Mutating a minibinder against Chloroflexota Dps

The starting design was a helical minibinder of 74 residues, placed against Dps, the DNA starvation/stationary phase protection protein from Chloroflexota. All structures and binding effects described here came from prediction, and none from experiment.

Target sequence: MAKKNTVLHEEQQAKLIELLNRRLADVIDLQLQSRQAYWNVEGPHFMALRELFDKVAQGVEEYANLIAGRIVQLGGKAEGTVQTVAMRSSLDRYWLSTAEGNGHIDALSTTLTDFGRHAHYASAQASELNDADSAAILTEIGRGIDKWLWLVSTNQQSGS

Starting binder sequence: MLEELLNKKELTEEDKEELIEIVEELAEDFDPDDPDQQAKFVPIMIKVWMKSDSEELHDAADNAADIAFDKVTQ

The two are predicted to dock like this:
Amino acid sequence: MAKKNTVLHEEQQAKLIELLNRRLADVIDLQLQSRQAYWNVEGPHFMALRELFDKVAQGVEEYANLIAGRIVQLGGKAEGTVQTVAMRSSLDRYWLSTAEGNGHIDALSTTLTDFGRHAHYASAQASELNDADSAAILTEIGRGIDKWLWLVSTNQQSGS
Amino acid sequence: MLEELLNKKELTEEDKEELIEIVEELAEDFDPDDPDQQAKFVPIMIKVWMKSDSEELHDAADNAADIAFDKVTQ
Repeated sequence: MAKKNTVLHEEQQAKLIELLNRRLADVIDLQLQSRQAYWNVEGPHFMALRELFDKVAQGVEEYANLIAGRIVQLGGKAEGTVQTVAMRSSLDRYWLSTAEGNGHIDALSTTLTDFGRHAHYASAQASELNDADSAAILTEIGRGIDKWLWLVSTNQQSGS
Repeated sequence: MLEELLNKKELTEEDKEELIEIVEELAEDFDPDDPDQQAKFVPIMIKVWMKSDSEELHDAADNAADIAFDKVTQ
């Protein structure tokens, strides 16, 4: 019983670390896509959109730090280099062929929506693994992503 | 008022305090069911973010966005 409980605890911790490292890859990719939108946005409202995309990138960077910090607290190693992100990220490719402002808004809105689902689902998975602290972090991130999505999506209306 | 502050070249400390109060009132009074307020709120917050590098102003607009978003999700 004691040895079995120790093995189950280690297996649950390994699952948590893997779960968090998958979301870390996603959120790093999201940060890069936010910067991609920031660098390339054009059109009559480009300065306002650049400011918004900069705020998104900054917020997403903090989420990456929260996830990485939790991985280390669990005894894992945070894995966030470009080769790892490219292999693990579940986010869709950012389409550079979209040159107009709404195309970048649409691309980022899609990616925010997808990551928000992953973050909320990961929170539920952490709860099932009896890790309330990881679940709380992932819920906070998911809410923050839903807020960024709202801010980004509102800019699809011109003339408002 | 708000437009005057957003159009000033440089904000005094008193201007920043006044702008913070306006931002806080906008969030408190925000009605997500009013299409006009929906259309105006986010662009105003972006203009506040653009207006100054003041950490206090940015925190106020960030908090206002949080409050408004809470109302959208209720």

The binder laid its third and fourth helices across two helical stretches of Dps. From helix 3, Phe41 rested against target Trp150, and Val42 against Trp150, Leu151 and Thr154. Further along, binder Ile46 met target Ala48 and Leu52, binder Trp49 lay along Glu51 and Lys55, and binder Met50 covered Met47, Ala48 and Glu51. From helix 4, His58 hydrogen-bonded to target Lys55, while Asp62, Asp66 and Asp70 formed salt bridges with target Lys55, Lys147 and Arg143, respectively. Binder Phe69 sat among target Arg143, Asp146, Lys147 and Trp150, and binder Val72 also touched Trp150.

All mutations were in the binder. Each design was made from and compared with the parent sequence, meaning the best one found up to that point.

1. Ile46Ala/Asp70Arg was predicted to weaken binding. In helix 3, alanine kept the contact with target Ala48 but no longer reached Leu52. In helix 4, the salt bridge to target Arg143 disappeared, and the new arginine, now carrying the same charge as that residue, found no stable partner. Binder Val42, Trp49 and Met50 also lost contact with target Trp150, Glu51 and Ala48, respectively. Either mutation could have been responsible, and the parent sequence was kept.

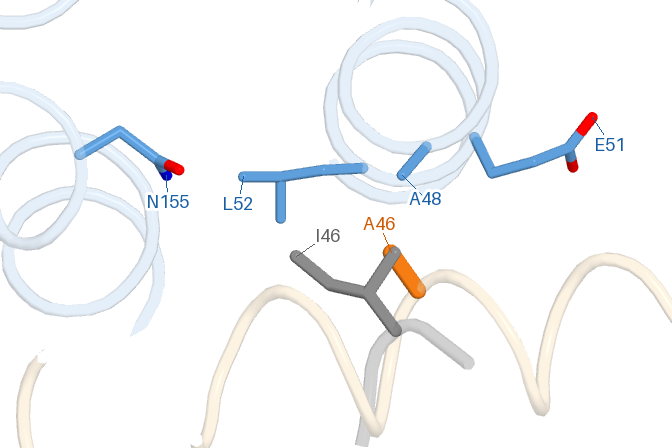
Ile46Ala near target Ala48, Glu51, Leu52 and Asn155, with the old side chain in gray, the new one in orange and target residues in blue. In every panel, a dashed line is a polar contact in that particular model; the text counts only contacts that most of the models share.

2. With Phe30Trp/Val72Ala, predicted affinity was much lower. Both positions bordered target Trp150. Phe30, in a binder loop, had only grazed it, and tryptophan made fuller contact. Val72 in helix 4 had rested against it, and alanine left only a marginal touch. The added loop contact may have been a poor exchange for the helical one, though the two effects were not separated.

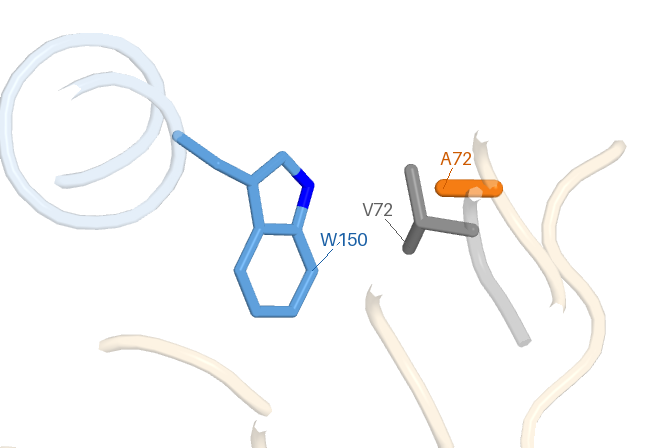
Val72Ala beside target Trp150.

3. Asp62Gln/Phe69Arg was predicted to weaken binding greatly. The complex could not be modelled reliably, so the new side chains had no contacts to interpret. Glutamine removed the charge that had paired binder Asp62 with target Lys55. Arginine replaced the ring beside target Trp150 with a positive charge close to Arg143 and Lys147. Both changes plausibly worked against this basic patch.

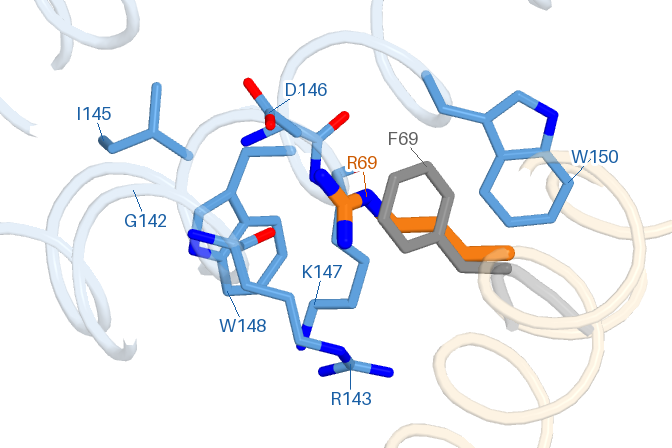
Phe69Arg laid onto the parent's pose, with target residues including Arg143, Asp146, Lys147 and Trp150.

4. Ala39Pro/Phe69Glu also gave a far lower predicted affinity, and the binder's placement was uncertain. Ala39 had made no lasting contact with Dps, but proline can disturb a helix and might have affected helix 3. Glutamate at 69 could in principle have paired with target Arg143 or Lys147, but it lacked a broad nonpolar face for Trp150 and brought a like charge near Asp146.

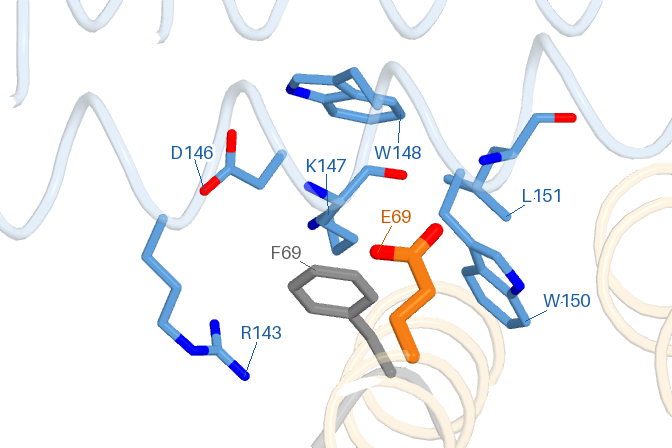
Phe69Glu superimposed on the parent's pose, with target residues including Arg143, Asp146, Lys147 and Trp150.

5. The single mutation Ala65Glu was predicted to weaken binding sharply. Ala65 in helix 4 had been at the edge of contact with target Lys147 and Trp150. Glutamate formed a salt bridge with target Lys55 and lay against Leu151, while binder His58 lost its hydrogen bond to Lys55. The new charge may have competed for a lysine that already had partners, and it was probably costly to shield from water beside a leucine. An extra salt bridge did not guarantee a better design.

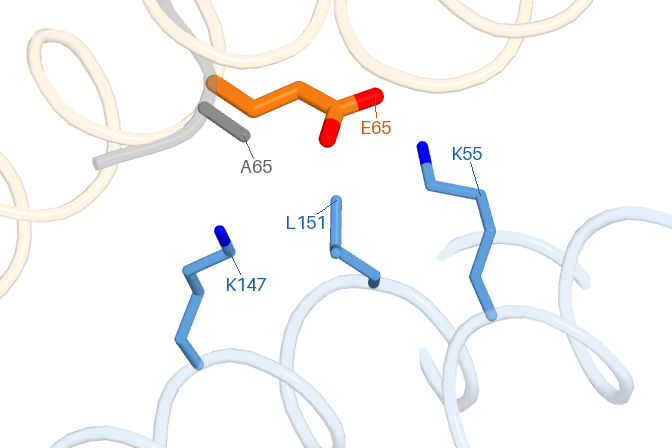
Ala65Glu with target Lys55, Lys147 and Leu151.

6. Predicted affinity fell steeply for Trp49Ala, and no dependable binding arrangement emerged. The large indole ring in helix 3 had lain along target Glu51 and Lys55, whose side chains offer nonpolar carbons beneath their charged tips. A methyl group could not cover that surface. As the only mutation, it suggested that Trp49 was an anchor of the modelled interface.

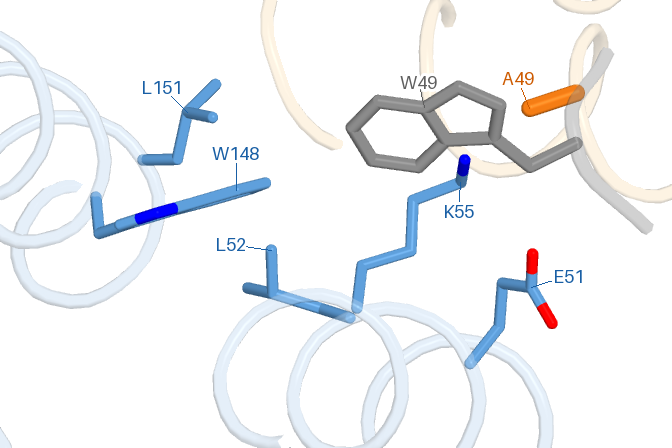
Trp49Ala with target Glu51, Leu52, Lys55, Trp148 and Leu151.

7. Phe30Leu/Ile46Phe was predicted to bind far more weakly than the parent sequence. Leucine in the loop lost the faint contact with target Trp150. Phenylalanine at 46 kept target Leu52 and reached Asn155 but gave up Ala48. Elsewhere, binder Gln38 gained a hydrogen bond to target Trp150, and binder Pro43 met target Ser158. These shifts suggested that helix 3 had settled differently, perhaps to accommodate the rigid ring.

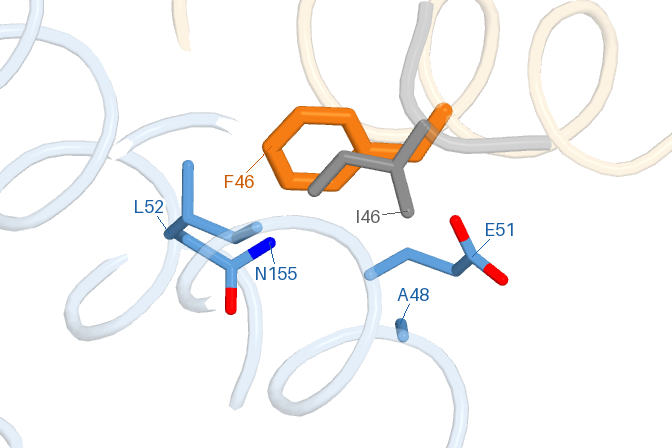
Ile46Phe with target Ala48, Glu51, Leu52 and Asn155.

8. For Phe30Leu alone, predicted affinity was lower. The light touch on target Trp150 again vanished, and the hydrogen bond from binder Gln38 again appeared, so that bond did not require Phe46. The small contact change did not fully explain the result, and Phe30 may also have supported the binder's own fold. The drop was smaller than in design 7, implying that Ile46Phe had added a penalty there.

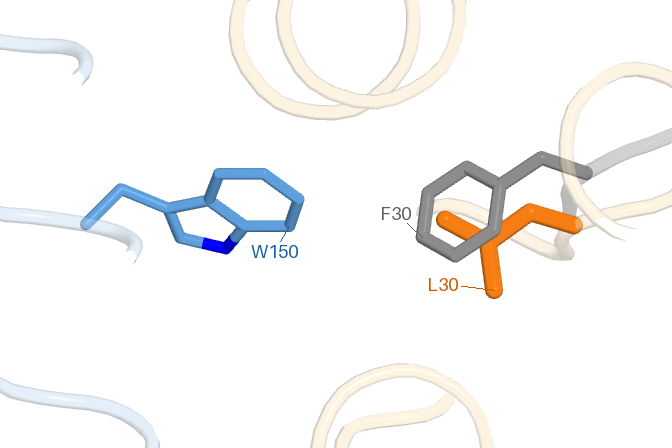
Phe30Leu near target Trp150.

9. Trp49Lys/Met50Ala was predicted to weaken binding substantially, and its docking was too uncertain to read. These neighbors in helix 3 had together covered target Met47, Ala48, Glu51 and Lys55. Lysine might have paired with Glu51, but it had no flat ring and faced a like charge in Lys55. Given design 6, loss of the tryptophan could have been enough, leaving the effect of Met50Ala unresolved.

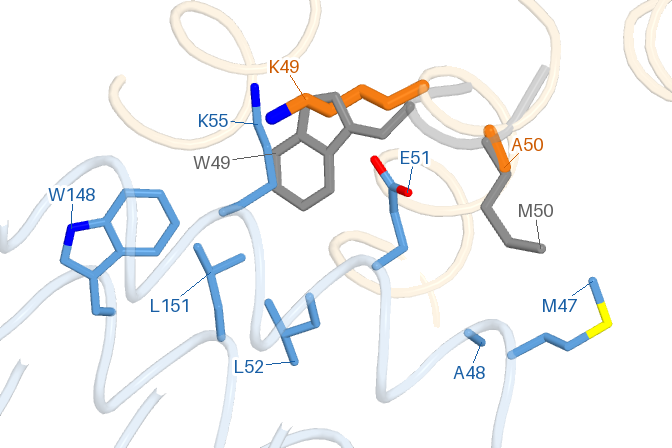
Trp49Lys/Met50Ala laid onto the parent's pose, with target residues including Met47, Ala48, Glu51 and Lys55.

10. Lys16Arg/Ile46Val lowered predicted affinity. Position 16 in helix 2 had no persistent target contact with either side chain. Valine at 46, one carbon smaller than isoleucine, touched target Ala48 and Glu51 but no longer Leu52. Losing that hydrophobic partner was the likelier cause, although the pair did not prove it. The starting design remained the parent sequence.

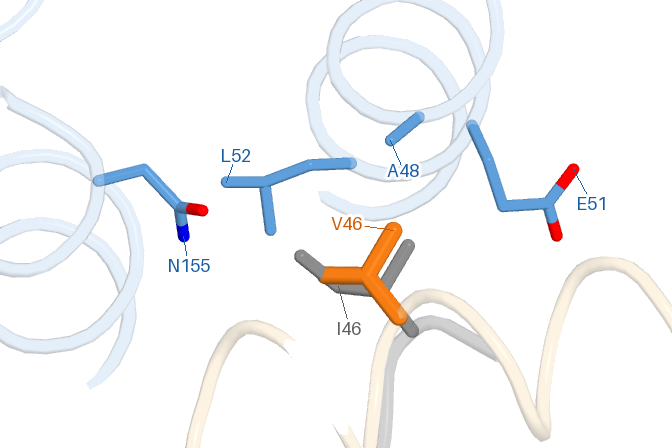
Ile46Val with target Ala48, Glu51, Leu52 and Asn155.

11. Ile46Met/Val72Leu was predicted to strengthen binding. Methionine retained target Ala48 and Leu52 and extended to Leu49 and Asn155, bridging the two helical stretches of Dps. Its long, flexible chain appeared to fill a space that alanine, valine and phenylalanine had each occupied only in part. Leucine at 72 kept the contact with target Trp150 using a larger nonpolar side chain. Either could have contributed, and both entered the parent sequence.

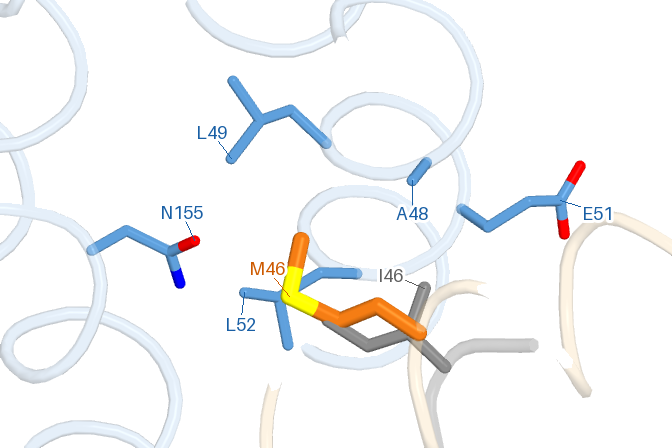
Ile46Met with target Ala48, Leu49, Glu51, Leu52 and Asn155.

12. For Met50Phe/Asp66Ala, predicted affinity was far below that of the new parent sequence, and the binder had no well-defined position. Phenylalanine put a stiff ring where flexible methionine had met target Met47, Ala48 and Glu51, and it may have crowded them. Alanine at 66 removed the salt-bridge partner of target Lys147. The loss could not be assigned to either one.

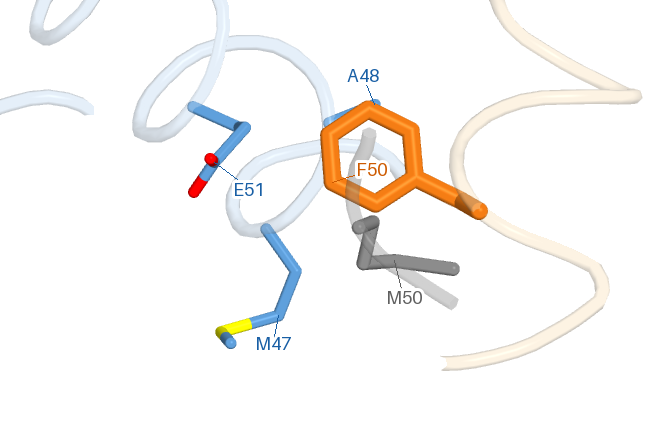
Met50Phe with target Met47, Ala48 and Glu51.

13. Phe69Lys/Thr73His was predicted to weaken binding severely, leaving no trustworthy model of the complex. In the parent sequence, Thr73 near the end of helix 4 had hydrogen-bonded to target Arg143, a geometry that bulkier histidine might not have reproduced. Lysine at 69, like arginine earlier, removed the aromatic ring beside target Trp150 and introduced a positive charge near Arg143 and Lys147.

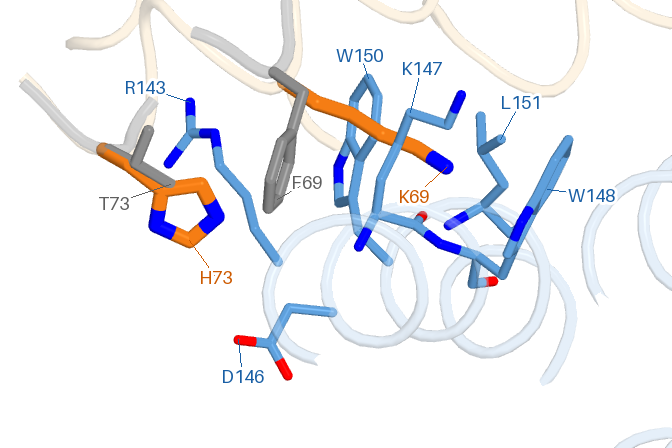
Phe69Lys/Thr73His placed on the parent's pose, with target residues including Arg143, Asp146, Lys147 and Trp150.

14. A much lower predicted affinity followed Phe69Leu/Asp70Glu, although both mutations were chemically conservative. Leucine kept position 69 hydrophobic, and glutamate kept the negative charge that had paired with target Arg143. Each changed the side chain's shape or reach, however, and the binding geometry was too doubtful to show which contacts survived.

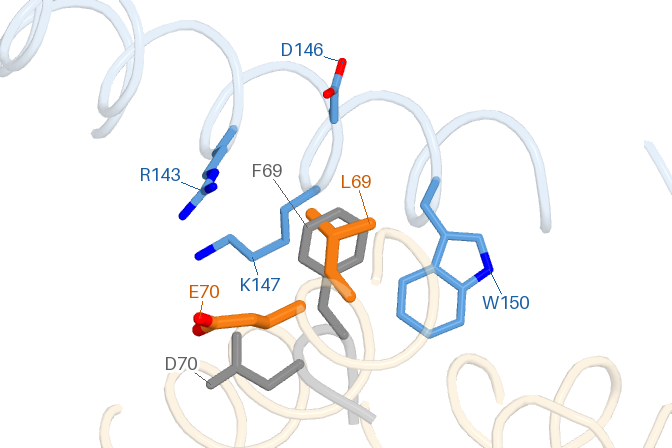
Phe69Leu/Asp70Glu with target Arg143, Asp146, Lys147 and Trp150.

15. Phe69Leu by itself was predicted to weaken binding greatly, again without a reliable placement. Asp70Glu was therefore not needed to explain the previous result. Hydrophobicity alone seemed insufficient between target Trp150 and the side chains of Arg143, Asp146 and Lys147. A need for phenylalanine's broad, flat ring was consistent with all the replacements tried, whether positive, negative or aliphatic.

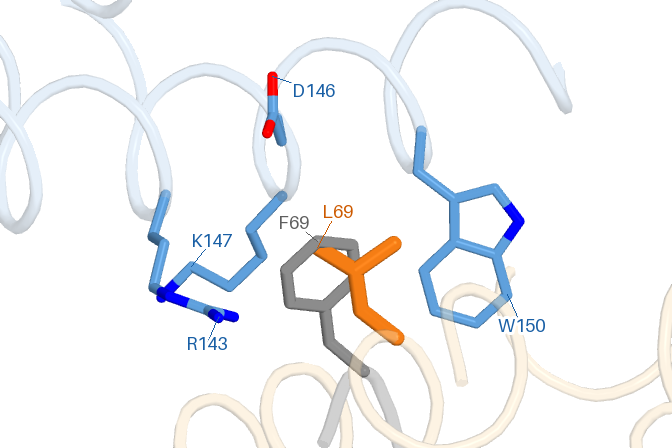
Phe69Leu with target Arg143, Asp146, Lys147 and Trp150.

16. With Met50Ala, predicted affinity was higher. Alanine kept the contact with target Ala48 and gave up Met47 and Glu51, so the contacts alone did not account for the gain. A small residue with a strong helical preference may have let helix 3 seat more easily, which would also fit the result of the Phe50 design. In retrospect, Trp49Lys was the probable source of the loss in design 9. Ala50 was carried forward.

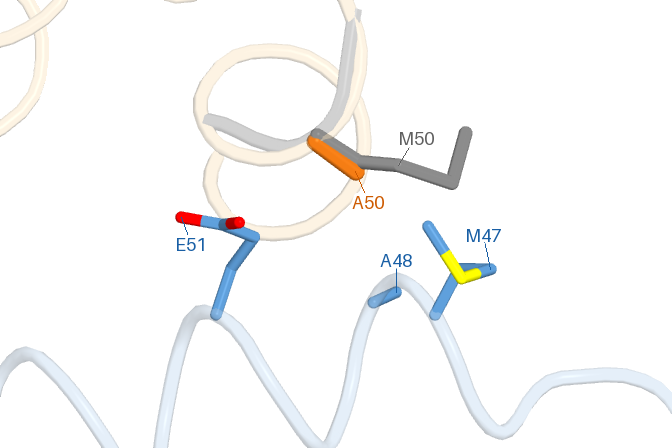
Met50Ala with target Met47, Ala48 and Glu51.

17. Ala65Val/Thr73Val was predicted to strengthen binding further. Ala65 had only skirted target Lys147, Trp150 and Leu151, whereas valine sat against Lys147 and Leu151. Valine at 73 could not hydrogen-bond to target Arg143 and only brushed it. Binder Trp49 gained contact with target Leu52, while Phe69 lost contact with Arg143. A compact nonpolar residue at 65, where glutamate had fared poorly, was a plausible source of the gain, but it was not tested alone. Both valines joined the parent sequence.

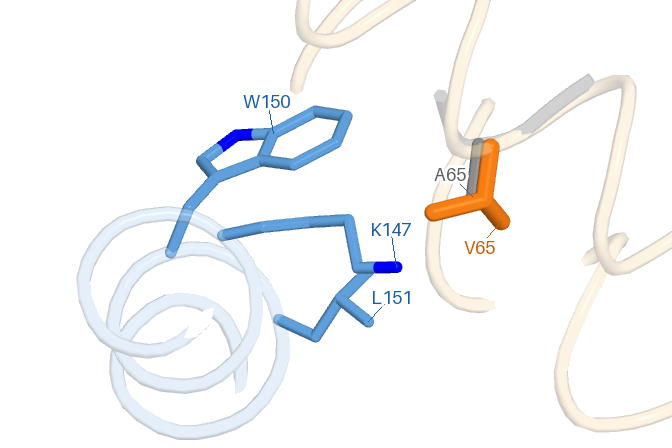
Ala65Val with target Lys147, Trp150 and Leu151.

18. Met46Val/His58Ser gave a lower predicted affinity. Valine still touched target Ala48 and Leu52 but fell short of Leu49 and Asn155. Serine in helix 4 preserved the hydrogen bond to target Lys55 without the packing that the histidine ring had supplied. Binder Phe30 came against target Trp150, and binder Trp49 exchanged target Leu52 for Leu151. Both smaller side chains covered less of the target, which probably outweighed the added contacts.

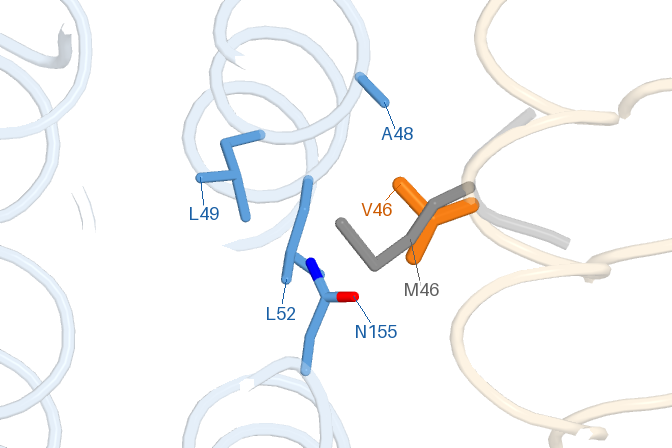
Met46Val with target Ala48, Leu49, Leu52 and Asn155.

19. Trp49Tyr/Val65Leu was predicted to weaken binding by a wide margin. Tyrosine stayed against target Glu51 and Lys55 but lost Leu52. Leucine at 65 kept target Leu151 and moved from Lys147 to Trp150. Binder Phe41 also lost target Trp150, and binder Met46 lost Leu49 and Asn155. The smaller ring, the larger aliphatic side chain or both may have shifted helix 3 out of its earlier fit. Neither mutation was kept.

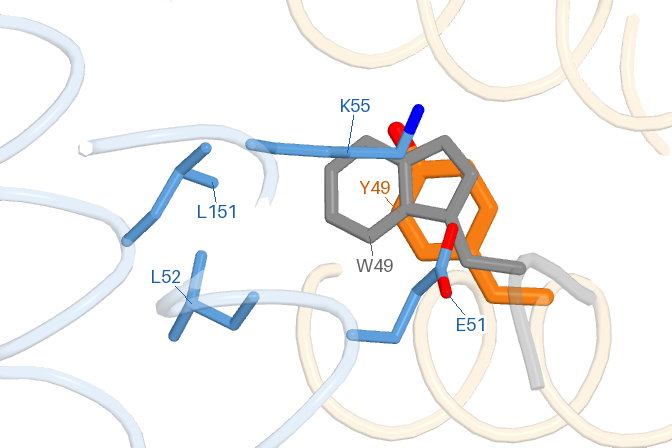
Trp49Tyr with target Glu51, Leu52, Lys55 and Leu151.

Design 17 was the best overall, carrying Ile46Met/Met50Ala/Ala65Val/Val72Leu/Thr73Val. Its predicted affinity was much higher than that of the starting design, and its interface was modelled with confidence.

Final binder sequence: MLEELLNKKELTEEDKEELIEIVEELAEDFDPDDPDQQAKFVPIMMKVWAKSDSEELHDAADNAVDIAFDKLVQ

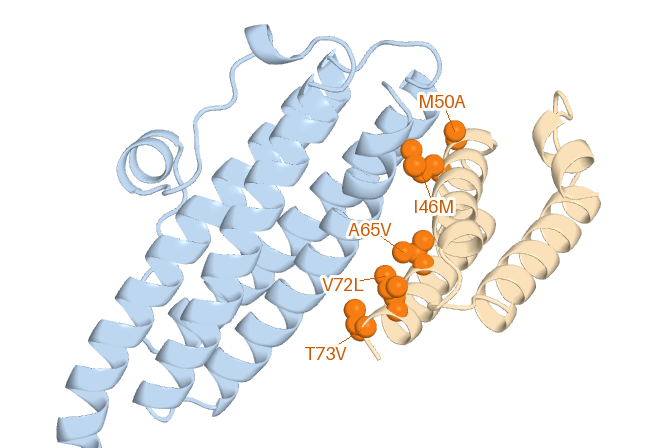
The whole final complex, with Dps in pale blue, the binder in pale orange and side chains that differ from the start as orange spheres.

For this face of Dps, the predictions favored two aromatic anchors on the binder: Trp49 along target Glu51, Leu52 and Lys55, and Phe69 against target Asp146, Lys147 and Trp150. Around them, they favored nonpolar side chains of suitable size. Binder Phe41, Val42 and Leu72 flanked target Trp150, a long, flexible methionine at 46 reached target Leu49 and Asn155, and a compact valine at 65 met target Leu151. Alanine was preferred at 50, and phenylalanine was best left at 30. The favored design also matched the target's positive charges, with binder His58 and Asp62 at Lys55, Asp66 at Lys147 and Asp70 at Arg143, although none of these was mutated alone.

The clearest changes to avoid, by prediction, were removing the ring at binder position 49 or 69 and putting an acid at 65. Paired mutations also cautioned against a short or rigid side chain at 46, a bulky one at 50, alanine at 72 and loss of the acidic partners. Overall, the predictions favored keeping the anchors and salt bridges while fitting nonpolar side chains closely to the spaces around them.